User: The starting design is a 68-residue minibinder against a Cupin 2 conserved barrel domain protein from Bacteroidota. How does it sit?

Target: MKPSEIINLGNGLEIHFCLDAADTNAQFTLFKCVIHPNAKVPAAHYHDNFDETLYGLKGSLTLSVDDQVVQLGPGDHYFIKRGRVHSFYNNTDETVEILAYANPGVFTSNYFKDILGIISAAGPPDMARLKEVMLQYGLVPVAN

Starting design: RRRPFTDAEIAAGVARSRERLREEYGFTDARLAAARPYEMVGFDPGDLLEVVLQADDHLYIFIYRRPR

Co-folded model of the target and the binder:
């Protein structure tokens, strides 16, 4: 069994990437998000080439999808159809864990590794490069 | 472009990554002693070093950019 890859993005967000595209014939990818209190999370965005399903494992995630705000607790699921603007937050004092399933398998662990490479440089993060990486993987940021 | 990472640079990356297992993941000395290199990947042309350490059936990923 291939071990999960643990990618610590800093500021309270940690990714456990379980099944990458190569594991599933590019049909899907699967990863766990560990979201500590006050974690910095991605800007609001939509996906132009994949859907995402979230499944709650621990704690309560605040999920915003277009005009709706929902709480995702343990055992809850939510399907984020591509093209829908979303963001997520941990508004609690406890760690939140969710499972993320992305289909087709175009959203890979390389996204998080590319982000980590940018933010690991000294000084403020290069925001233009971060946006380029988002767009490369089908994540389209929107102004809030 | 930039030269490949030297053995010394790779060793420093591994050593720093072992320290980060303690700092970021709370590894005890015993867990740290059991952690081992799984894979080292330099991105061509050598600006980024990916250090992969295996512990507890997980792969811990660390990425370093060459200074300047």

Reply: The binder's third strand runs along the target's N-terminal stretch, with L59 and I61 making backbone hydrogen bonds there. Several binder side chains gather around target I6, while others reach the target helix bearing K113. All structures and binding changes here are computed, and none is confirmed by measurement.

Each mutant is built on the baseline, the best design so far, and its replacements carry forward only if predicted binding improves.

User: Binder R65, on the third strand, rests against target A121. How is R65F predicted to change binding?

Reply: It erodes predicted binding. The mutant cannot be placed reliably on the target, so there are no contacts to explain why the ring serves less well than arginine.

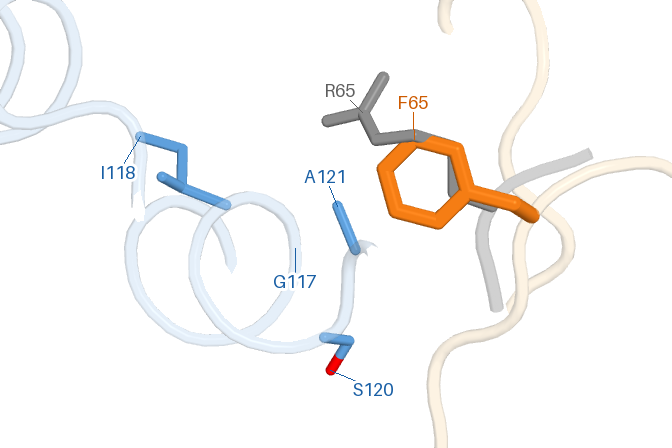
R65F near target G117, I118, S120 and A121, with the old side chain gray, the new one orange and target residues blue. The close-ups each come from a single predicted structure, whose polar contacts are dashed; some don't hold up in repeat predictions, and the text doesn't count them.

User: Binder Y25, in the first helix, touches target I6, while I63 meets target K113 and L116, and R65 meets target A121. True or false: Y25F, I63K and R65K together strengthen predicted binding.

Reply: False; predicted binding gets far weaker, and no dependable pose emerges. Putting a positive charge at position 63, beside target K113, may hurt, but the three effects cannot be separated.

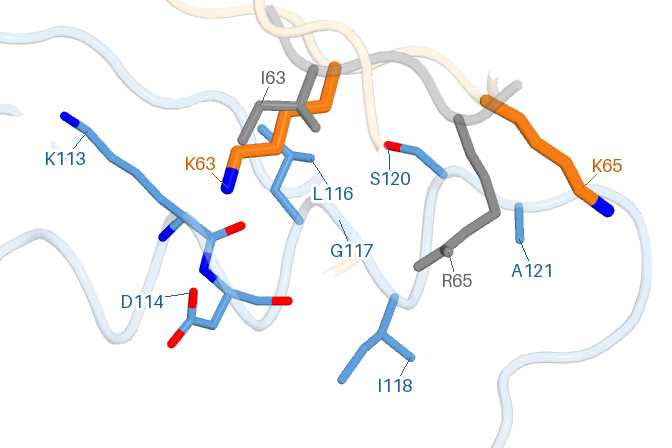
I63K and R65K laid onto the earlier pose, near target K113, L116 and A121.

User: Binder E50, on the second strand, forms a salt bridge with target K113. I61 lies against target E5, I6 and I7, and I63 against target K113 and L116. Does a mutant with E50D, I61V and I63L retain, exceed or fall short of the baseline's binding?

Reply: It is predicted to fall far short, with its placement uncertain. Each replacement keeps its chemical class, so reach or shape probably matters at one or more of these sites.

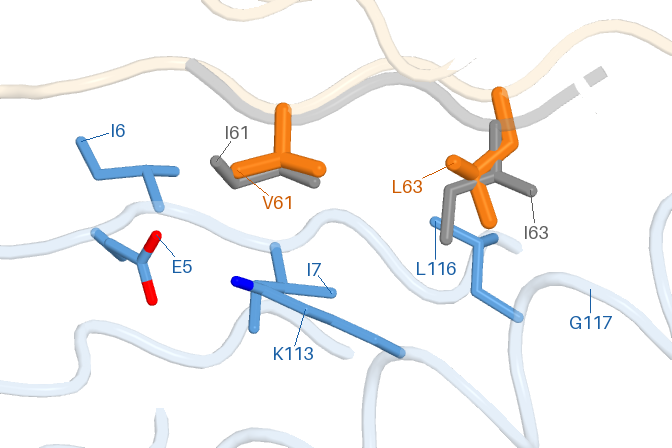
I61V and I63L near target E5, I6, I7, K113 and L116.

User: Does Y25V, replacing the binder ring that touches target I6, leave binding better or worse?

Reply: Far worse, by prediction. There is no trustworthy pose to inspect, but valine may be too short to reach the target, and its branching suits helices poorly.

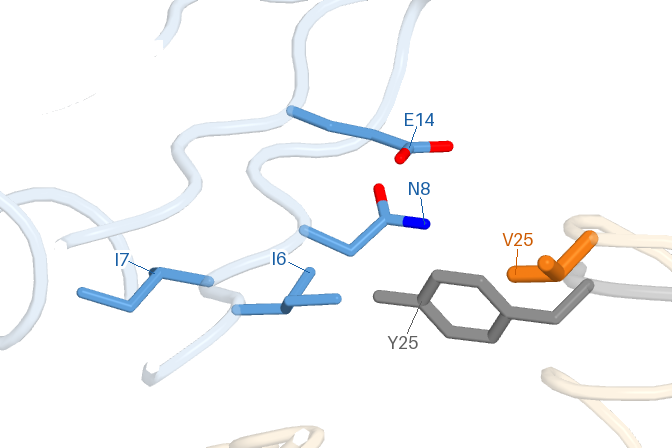
Y25V near target I6, I7, N8 and E14.

User: E50N replaces the binder's salt-bridge partner for target K113. Briefly, what happens to binding?

Reply: Predicted binding drops sharply, and the complex is left unresolved. Asparagine is shorter and neutral, which suggests that glutamate's charge, reach or both help anchor the binder.

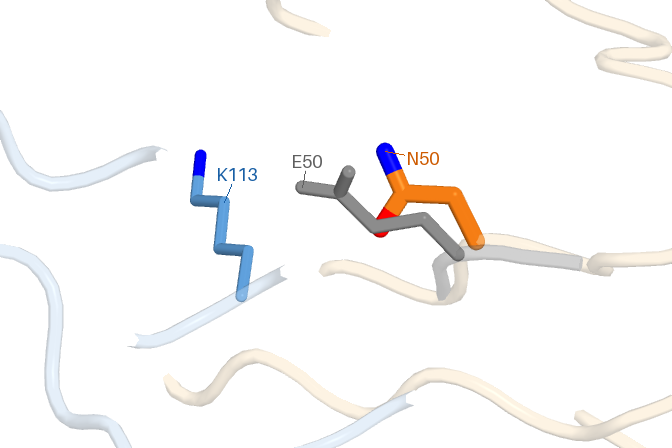
E50N laid onto the earlier pose, beside target K113.

User: True or false: R65I, at the binder's contact with target A121, strengthens binding.

Reply: False; modelled binding gets weaker, again without a reliable pose. Both phenylalanine and isoleucine lose ground, so this position may prefer a flexible, polar side chain.

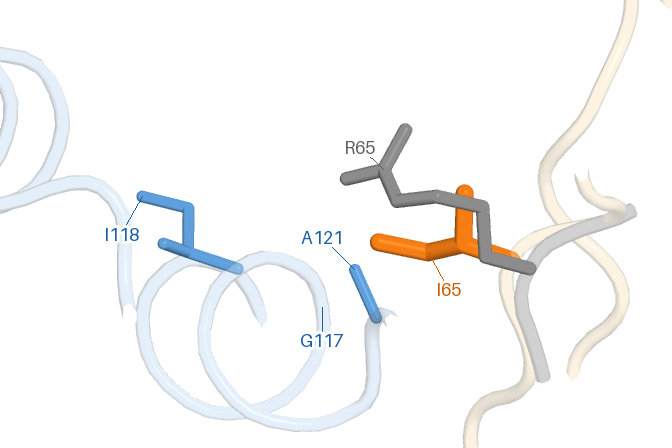
R65I laid onto the earlier pose, near target G117, I118 and A121.

User: Y25L changes the binder tyrosine beside target I6. Does it retain, exceed or fall short of baseline binding?

Reply: It falls far short in the prediction, and its contacts are uncertain. Leucine suits helices yet also fares badly, so the likelier problem shared with valine is losing tyrosine's ring or hydroxyl.

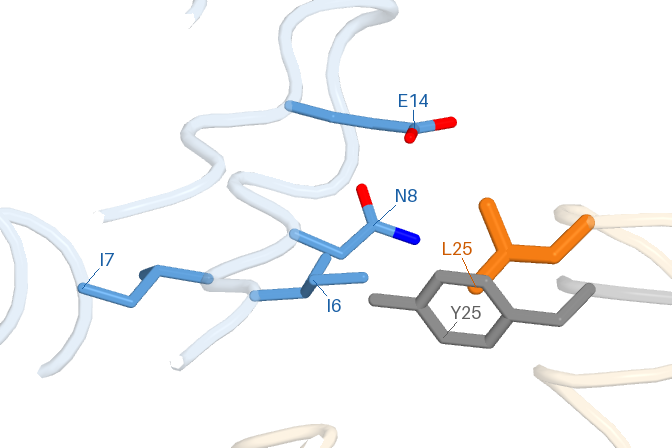
Y25L near target I6, I7, N8 and E14.

User: Binder F43 sits in a loop with no consistent target contact. Does F43R leave binding better or worse?

Reply: Far better, as computed, and F43R joins the baseline. R43 forms a salt bridge with target D114 and lies against target K113 despite their like charges. Binder I61 also gains contact with that lysine. The new charge pair plausibly gives the loop a foothold on the helix.

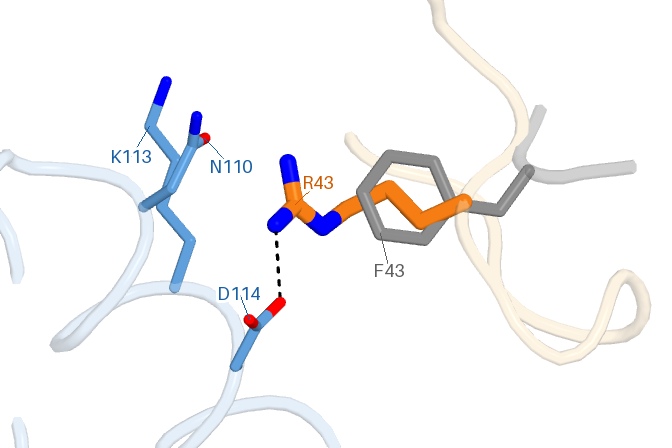
F43R near target N110, K113 and D114.

User: Binder Y60, on the third strand, leans on target I6. How does Y60W change binding?

Reply: It erodes predicted binding. W60 still touches target I6, but binder Y25 trades that residue for hydrogen bonds to target N8 and E14, and binder E24 loses its bond to N8. The larger ring may unsettle its neighbours.

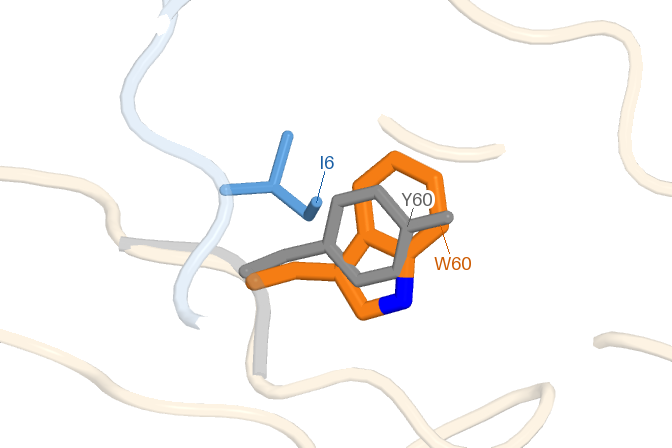
Y60W beside target I6.

User: Binder R43 touches target K113 and pairs with target D114. True or false: R43D strengthens binding.

Reply: False; binding is expected to weaken. D43 holds no lasting contact with the target. A short, negative side chain cannot replace the bridge to D114, which supports that pairing as a reason for arginine's advantage.

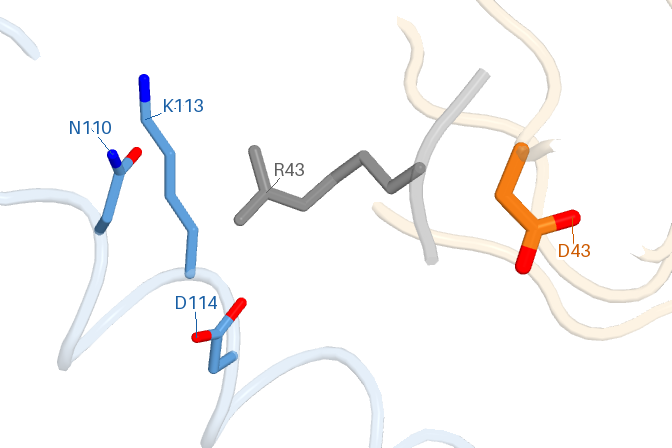
R43D near target N110, K113 and D114.

User: Binder E50 both lies against target K113 and pairs with its charge. Does E50P retain, exceed or fall short of baseline binding?

Reply: It is predicted to fall far short. P50 makes no stable target contact, and binder I61 also loses touch with K113. As with asparagine, the charge is gone, and proline may distort the strand as well.

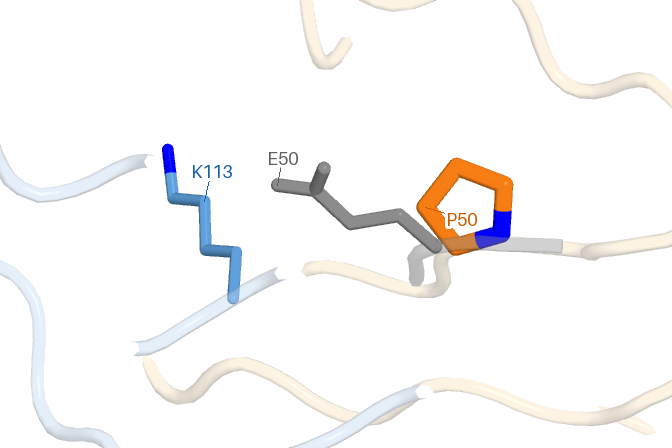
E50P beside target K113.

User: Binder H58, on the third strand, touches target I6. Is binding better or worse with H58A?

Reply: Better in the prediction, so the baseline now carries F43R and H58A. Alanine still touches target I6. Binder Y25 leaves I6 to hydrogen-bond with target N8 and E14, binder Y38 bonds to the backbone of target N110, and R43 moves off target K113. A smaller side chain may let the binder settle differently. The Y25 shift alone is unlikely to explain the gain, since Y60W produces it too.

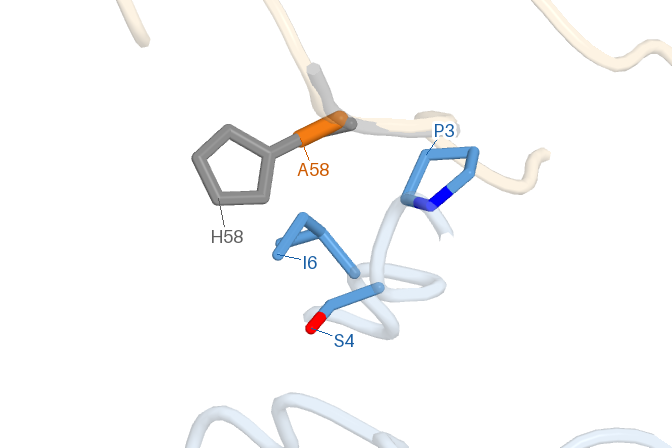
H58A near target P3, S4 and I6.

User: Binder G46 is a loop residue with no regular target contact. What does G46D do to binding?

Reply: It lowers predicted binding. D46 gains a salt bridge with target R129, but binder Y25 rearranges and loses its bond to target E14, and binder Y38 loses its bond to target N110. The loop may need glycine's flexibility more than another charge pair.

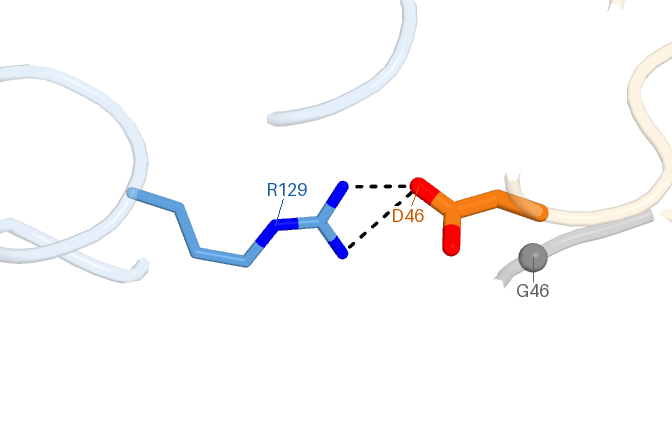
G46D beside target R129.

User: Binder D47, in the loop, has no steady partner, L48 on the second strand covers target G117, and Y60 touches target I6. True or false: D47E, L48Y and Y60W together strengthen binding.

Reply: False; computed binding gets far weaker. E47 finds no partner, and Y48 and W60 keep the old ones. Binder Y38 loses its hold on target N110, K113 and D114, while R43 gains contacts there. Y60W is unfavorable alone and may contribute, but no replacement is isolated here.

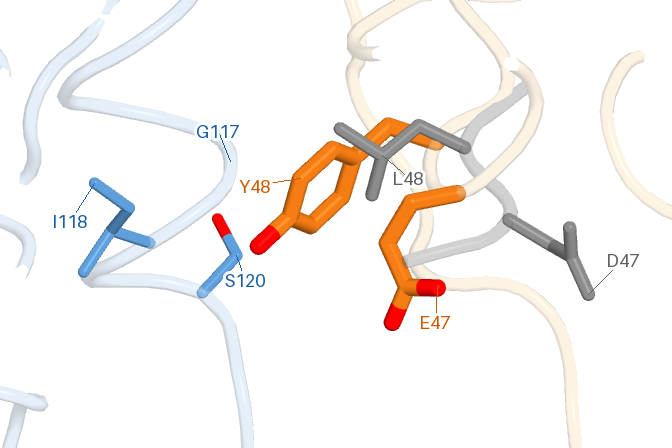
L48Y and D47E near target G117, I118 and S120.

User: Binder R20, in the first helix, makes no sustained target contact. Does R20I retain, exceed or fall short of baseline binding?

Reply: It falls far short, as modelled. I20 also stays off the target, yet binder Y38 again loses its contacts with the target helix, while R43 returns to target K113 and D114. The effect seems indirect, perhaps through the binder's fold; contacts at position 20 do not explain it.

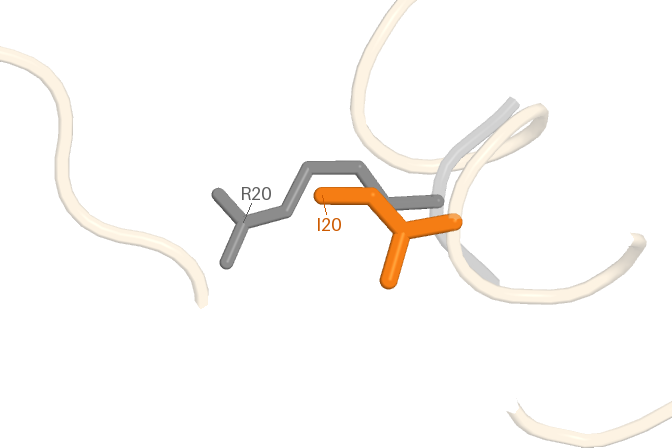
R20I, with no target residue close enough to be drawn.

User: Binder G13, in the first helix, has no steady target partner, L48 covers target G117, and Y64 on the third strand only grazes target S120. Do G13L, L48Y and Y64S leave binding better or worse?

Reply: Better, by prediction, and all three carry forward. Y48 still covers target G117, while L13 and S64 make no persistent target contact. Binder V41 gains contact with target V133, and binder R65 loses a hydrogen bond to the backbone of G117. Leucine may steady the helix better than glycine, but no single replacement can take the credit.

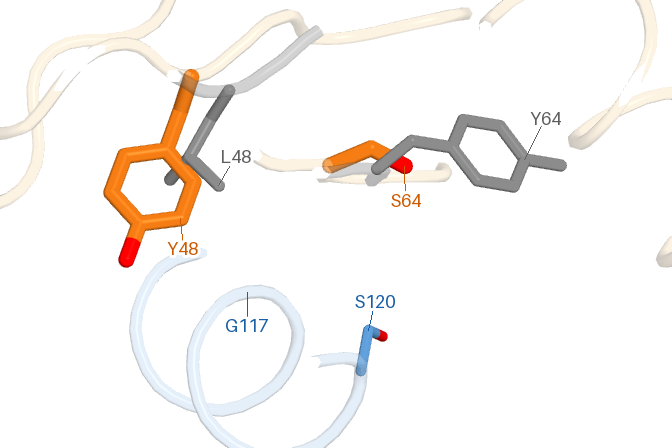
L48Y and Y64S near target G117 and S120.

User: Which design is best overall?

Reply: The one carrying G13L, F43R, L48Y, H58A and Y64S. It is predicted to bind far better than the start, with a confidently modelled interface.

Final design: RRRPFTDAEIAALVARSRERLREEYGFTDARLAAARPYEMVGRDPGDYLEVVLQADDALYIFISRRPR

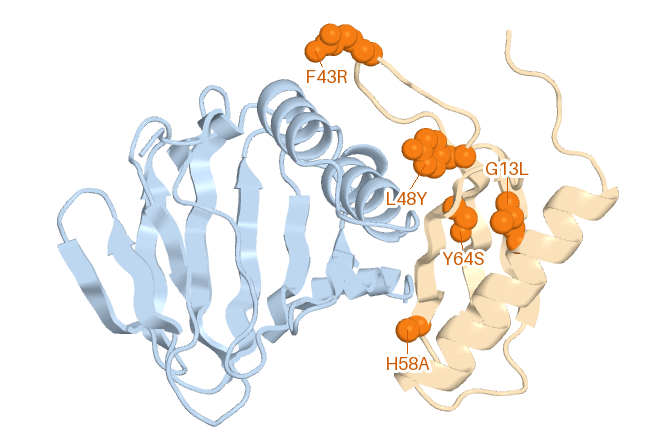
The whole final complex, with the target pale blue, the binder pale orange and side chains that differ from the start as orange spheres.

User: What does this target want from a binder?

Reply: The predictions favor a strand that pairs with the backbone of target S4 and I6 through hydrophobic L59 and I61. Around target I6, they prefer alanine to histidine at binder position 58 and tyrosine to tryptophan at 60. Binder position 25 favors tyrosine, which hydrogen-bonds to target N8 and E14.

Along the target helix, they favor binder E50 paired with K113, and hydrophobic I63 against target K113, L116 and G117. In the final model a binder loop extends the interface: Y38 holds target N110, K113 and D114, M40 covers target D114, G117 and I118, and V41 meets target V133, Q136 and Y137, though no mutant tests these three. Arginine is preferred at binder position 43, even though it ends up bonding through its backbone to target E132 instead of bridging to D114.

The predictions argue against valine or leucine at binder position 25, losing the charge at 50, acidic residues at 43 or 46, and hydrophobic replacements for R20 or R65.